Designing a minibinder for an HxlR family regulator

How can a small protein grip a surface rich in positive charges and polar side chains, with only scattered hydrophobic groups? This site on the HxlR family transcriptional regulator from Advenella incenata poses that problem, because polar groups that give up water need new partners. All structures and binding outcomes described here are computed, not measured.

Target sequence: MDKNNTLASLSGLAQMKKNVSVPARSNLCPVARFGEILAGKWATPVIYRLILADGPVRFNTLQRTLRPISQKELSRHLRHFEALGMVTRQVYAEVPPRVEYLVTDFGRTLREPIEALAHWAEQYFPVSGQVHAATPDQQHALVAAAQGDRA

Starting binder: SEIEEKVYEVKQAGDDDEEFVEIMEDFVLENFESPEDAEEAISILKKFFLGEDDEDPDYDVDTLILEIYQAFSDEPPEVLDAIEYLLETYFFDN

This is the structural model for those sequences.
């Protein structure tokens, strides 16, 4: 295959890389910024599992623990946390390369807020499946009981 | 250009791993100088995306990209850069 023809055919690559843009939104309030850091169904479970592992973790181990997370979803979140400095990749020069993921000290600071949210969820949305899907009258009774009649 | 057409094809593939691998096979066959390298690269891509055995991938796409640069360092760097870009598109810009 002609190398010069290949280079000419690939000349658009540099242009396409330059055309990739990401809007910057640095003026969001702290709650909104937190929501962007932990956006989606899987962001919080991914970082929390790495925090709990307390050591290097292979990709496949994370994926099995977090089933049914897809390979694409897990890769996106690991890339996201690496870009934020919350996760590092330790690459070992082997053939094929071996890689491990490790939460950083910065990423570990998410433990406390995540566990506070988990505690809140356990209190109001327990696994029993009797969440606030009751009728309006049953819902008001549940709220009254939770607040307690302390008179 | 050829890369712009391949990017379009990748975006049309959505989450279809078989279609994406076919696009990558065509690109590799058209642009690799060594047929042995092309066969090996296609095998690596098929294993990563289509795992026919009960073997799950044990690394992410960033590690796959590293494997490709390490294994095929004798291929034109522009071709390896294009493979990285198509992988990035499939995973992160789709």

Each candidate is made from the running best and compared with it, and its mutations carry forward only where stated.

1. What does D58→F do in the binder's loop between helices 3 and 4? Prediction: it is expected to hurt. The aspartate forms a salt bridge with target R58 and a hydrogen bond to the backbone of target N60. A phenyl ring can supply neither, which may explain the setback, though the mutant cannot be placed reliably on the target.

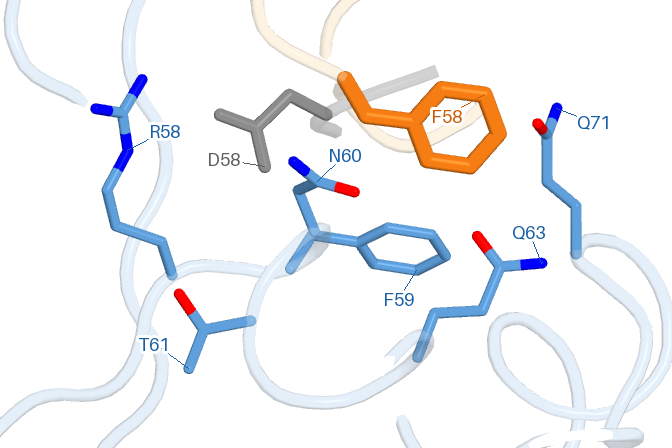
D58→F near target R58, F59 and N60, with the old side chain gray, the new one orange and target residues blue. These views use one predicted model apiece and draw its polar contacts as dashes; the text goes by what most predictions agree on, which may be fewer bonds.

2. How does E4→V/E33→Y fare? Prediction: the pair ranks about level with the running best. In helix 1, valine only grazes target M16, where glutamate rested, and loop position 33 loses target K3. New contacts from binder D56 to target N60 and binder Y59 to target V99 may compensate.

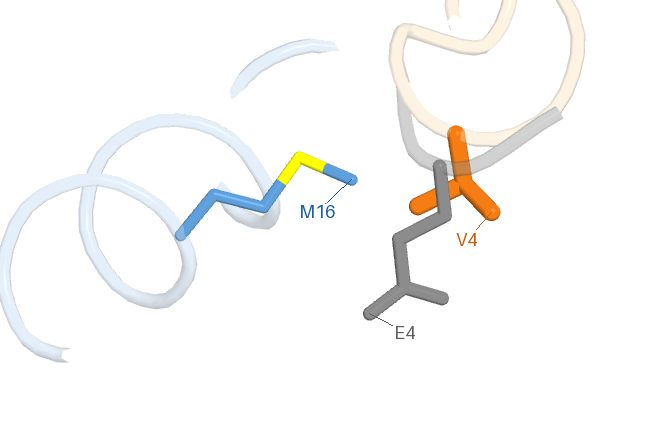
E4→V beside target M16.

3. What follows from N31→E in helix 2? Prediction: the mutation is tolerated, without benefit. The asparagine's contact with target T6 disappears, while the backbone of binder G14 gains a hydrogen bond to target K72. The added charge finds no steady partner on the target.

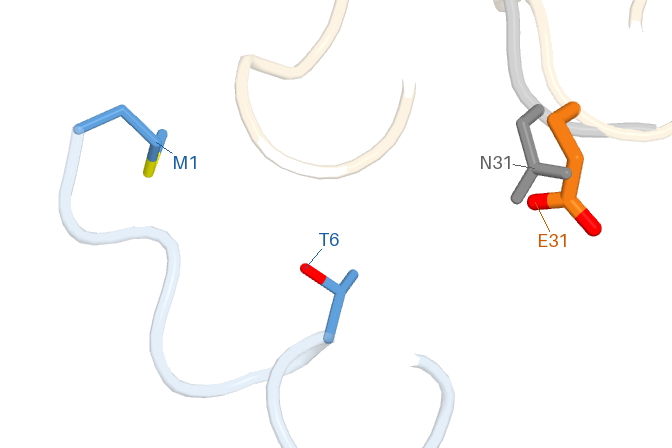
N31→E with target M1 and T6.

4. Does E2→D in helix 1 matter? Prediction: the ranking hardly moves. The shorter acid gives up hydrogen bonding to target S9, and binder L66 leaves target V91, suggesting that these contacts contribute little.

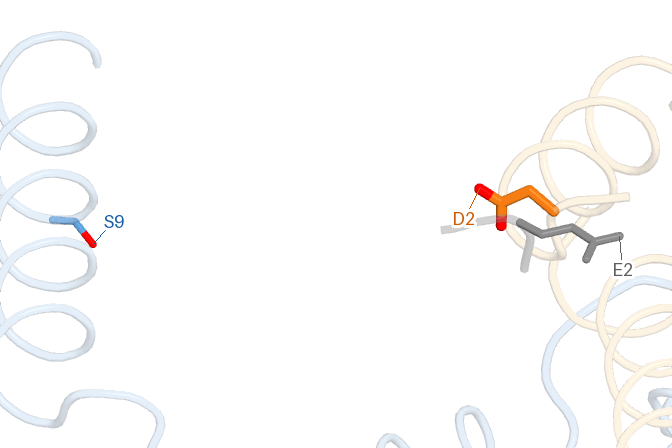
E2→D beside target S9.

5. What happens when D56→R reverses a charge in the loop? Prediction: the candidate outperforms the running best by a wide margin in silico. Aspartate only brushes target N60, whereas arginine hydrogen-bonds to target N60 and Q63 and lies against Q71. Its length and hydrogen-bond donors probably suit these amides. Binder G14, Y59 and D60 also gain contacts, while L66 loses its hold on target V91. R56 carries forward.

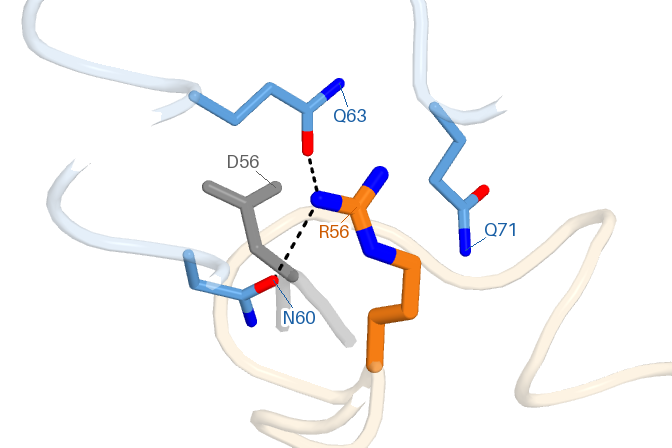
D56→R with target N60, Q63 and Q71, the old binder superimposed on the new pose.

6. Where does E30→D/F48→V leave the design? Prediction: it ranks far worse. In helix 3, the ring resting on target Q71 gives way to a backbone hydrogen bond, while position 30 in helix 2 has no steady target contact in either form. The binder shifts and, despite new polar contacts, loses the hydrogen bonds from R56 to target N60 and T63 to target R89. Removing the ring is a plausible cause, but neither mutation is tested alone.

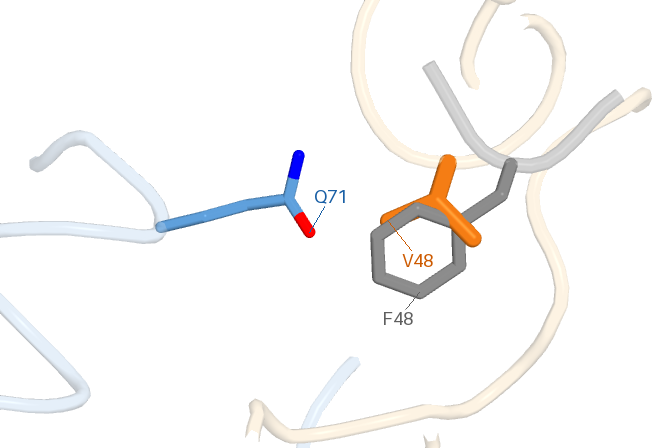
F48→V beside target Q71.

7. What is the effect of L45→I in helix 3? Prediction: binding is expected to stay much the same. Neither isomer makes lasting contact with the target, and the fold seems to accept the different branching.

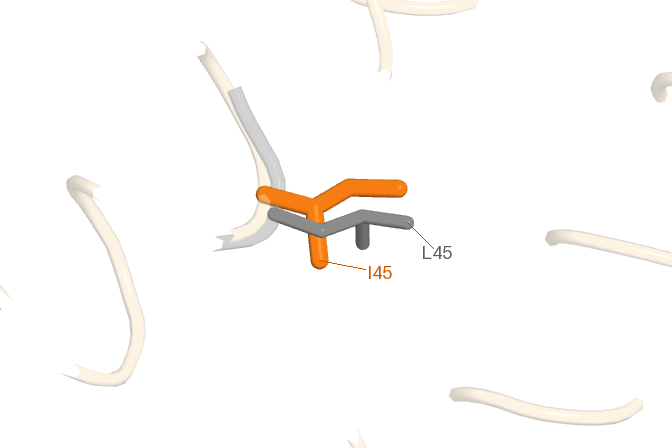
L45→I, with no target residue close enough to show.

8. How does K11→R/F91→Y compare? Prediction: together they are expected to impair binding. Position 11 in helix 1 remains without a target partner. In helix 5, tyrosine keeps the ring's contacts with target Q71, K72 and S75 and adds a hydrogen bond to Q71. However, binder R56 loses its hydrogen bond to target N60, and binder D60 and F92 lose target V99 and S75, respectively. These losses may outweigh the gain, though neither mutation can be singled out.

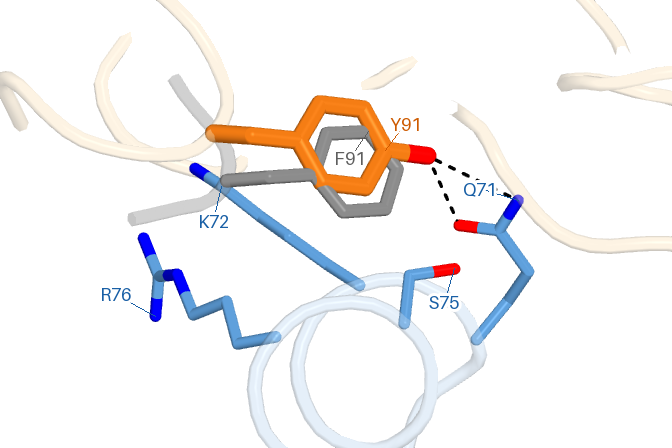
F91→Y among target Q71, K72, S75 and R76.

9. What comes of F92→E in helix 5? Prediction: it is expected to hurt badly. Phenylalanine lies against target S75, R76 and R79, but glutamate scarcely reaches R76. Despite their charge, these arginines apparently offer this position a packing surface better suited to a ring than to an acid.

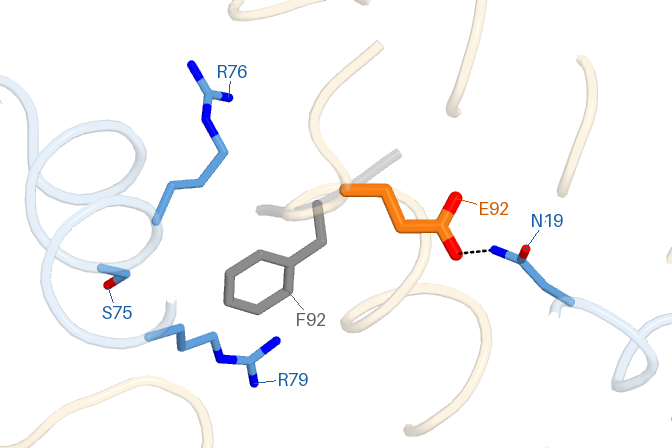
F92→E near target S75, R76 and R79.

10. How does the loop respond to P57→G? Prediction: the candidate underperforms severely in silico. The backbone hydrogen bond from position 57 to target N60 survives, but neighbouring binder R56 loses a hydrogen bond to that same residue. Proline's rigidity may hold the loop in a shape that flexible glycine cannot maintain.

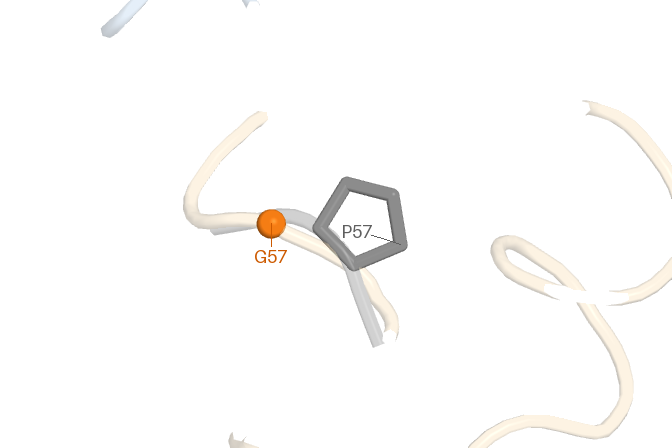
P57→G, with no target residue within drawing range.

11. What does D53→V change in the same loop? Prediction: it is expected to improve binding. Aspartate has no steady target partner, whereas valine nestles against target N60, Q63 and R64 and hydrogen-bonds to N60 through its backbone. Binder D54 gains a salt bridge to target R64, and binder F27 and D58 add contacts too. A compact nonpolar group may let the loop settle closer. V53 joins the running best.

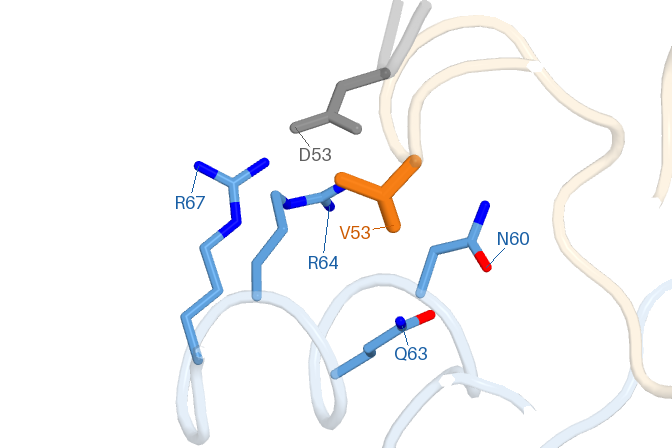
D53→V with target N60, Q63, R64 and R67.

12. How does F92→M turn out? Prediction: it ranks worse. Methionine only skims target V20 and R76, giving up the ring's fit against target S75, R76 and R79. Taken with the glutamate result, this suggests that the position needs a broad, flat shape as well as hydrophobicity.

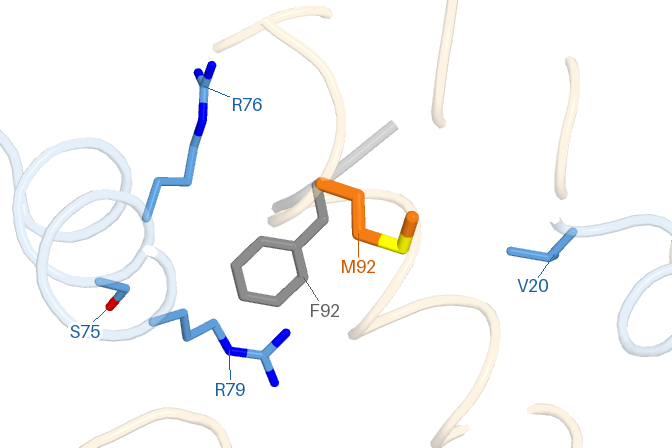
F92→M near target V20, S75, R76 and R79.

13. Does E67→R in helix 4 alter the picture? Prediction: the reversal is essentially neutral. Both this position and binder Y59 lose contact with target P97, while the backbone of binder P57 gains a hydrogen bond to target N60. The charge here seems unimportant.

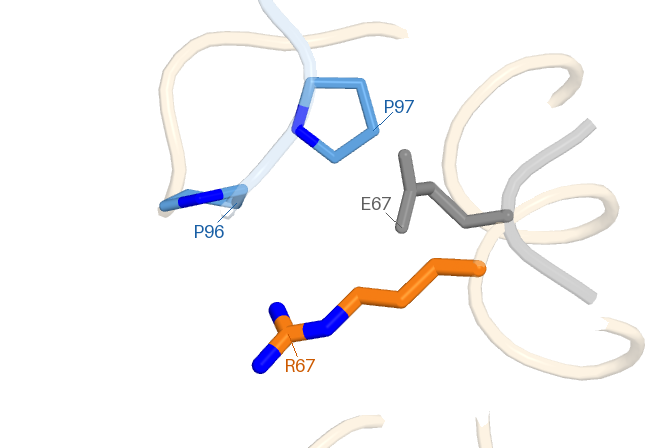
E67→R beside target P96 and P97.

14. What if Y59→F removes a hydroxyl from the binder's loop? Prediction: it is expected neither to help nor to hurt. Tyrosine rests on target P96 and P97, while phenylalanine makes only glancing contact with these and with the target's F59 and V99. Close packing here appears dispensable.

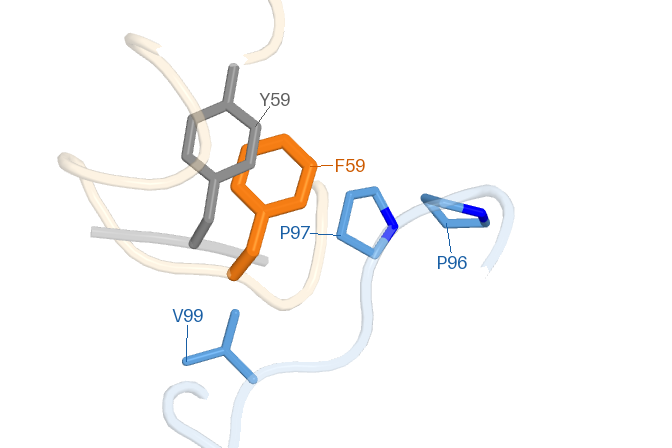
Y59→F with target P96, P97 and V99.

15. What results from G51→L/Y69→K? Prediction: the pair ranks better. Neither loop position 51 nor position 69 in helix 4 steadily touches the target, before or after. The pose shifts, bringing binder Y90 against target K72, while binder F27 leaves target L10 and binder Y85 leaves target L13 and K17. These contacts do not readily explain the gain, and neither mutation can take sole credit. Both carry forward.

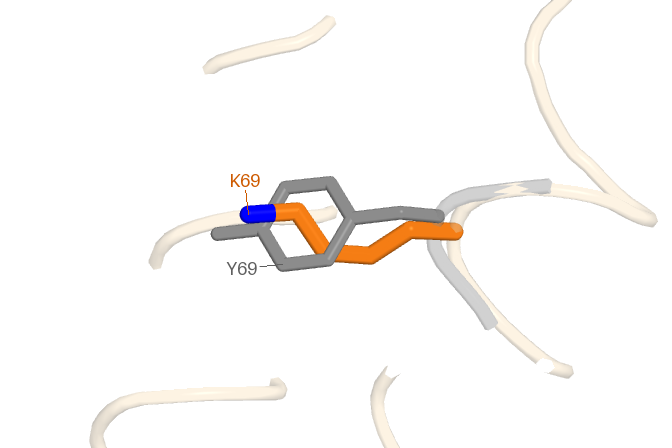
Y69→K, with no target residue near enough to appear.

16. What does V28→I do in helix 2? Prediction: it is expected to be highly damaging. Neither residue has a steady target contact, yet the binder shifts and V53 loses its hold on target N60 and Q63. The extra bulk may disturb packing within the binder and so displace the loop.

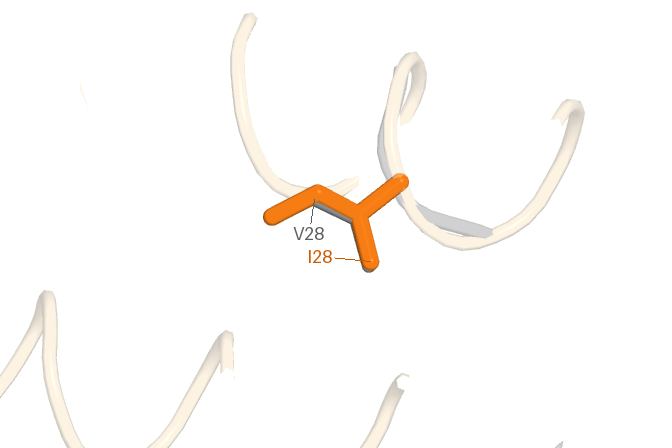
V28→I, with the old binder superimposed on the new pose and no target residue close enough to draw.

The overall best is candidate 15, which carries G51→L/D53→V/D56→R/Y69→K. It ranks far better than the starting binder, and its interface is predicted with confidence.

Final binder: SEIEEKVYEVKQAGDDDEEFVEIMEDFVLENFESPEDAEEAISILKKFFLLEVDERPDYDVDTLILEIKQAFSDEPPEVLDAIEYLLETYFFDN

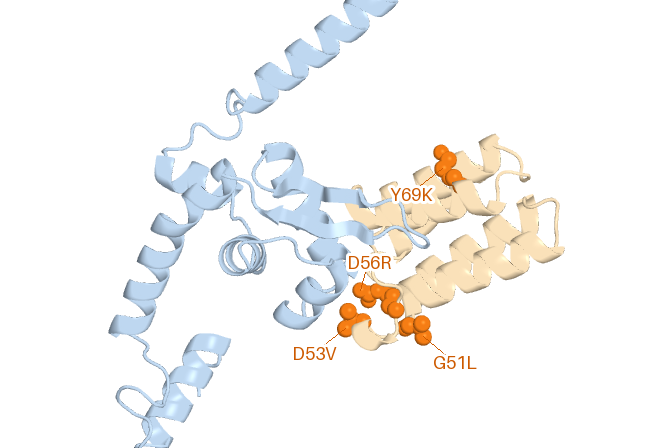
The final complex, with the target pale blue, the binder pale orange and the side chains that differ from the start as orange spheres.

What does this target want from a binder? The predictions favor a well-shaped loop against target N60 and Q63, with a compact nonpolar residue at binder position 53, a long hydrogen-bond donor at 56, proline at 57 and an acid at 58 facing target R58. They also favor an aromatic ring at binder position 92 and, less certainly, phenylalanines at 48 and 91. L51 and K69 are supported only as a pair. In the model, binder D15, D54 and D60 form salt bridges with target K72, R64 and R89, respectively, and binder D62 and E88 with target R79, though none is tested by mutation.

The predictions argue against making the loop more flexible at position 57, replacing the acid at 58 with a ring, or adding bulk at 28. They also caution against choosing acids merely because the site is positive: at binder positions 53, 56 and 92, a side chain that packs well or donates hydrogen bonds ranks above a negatively charged one.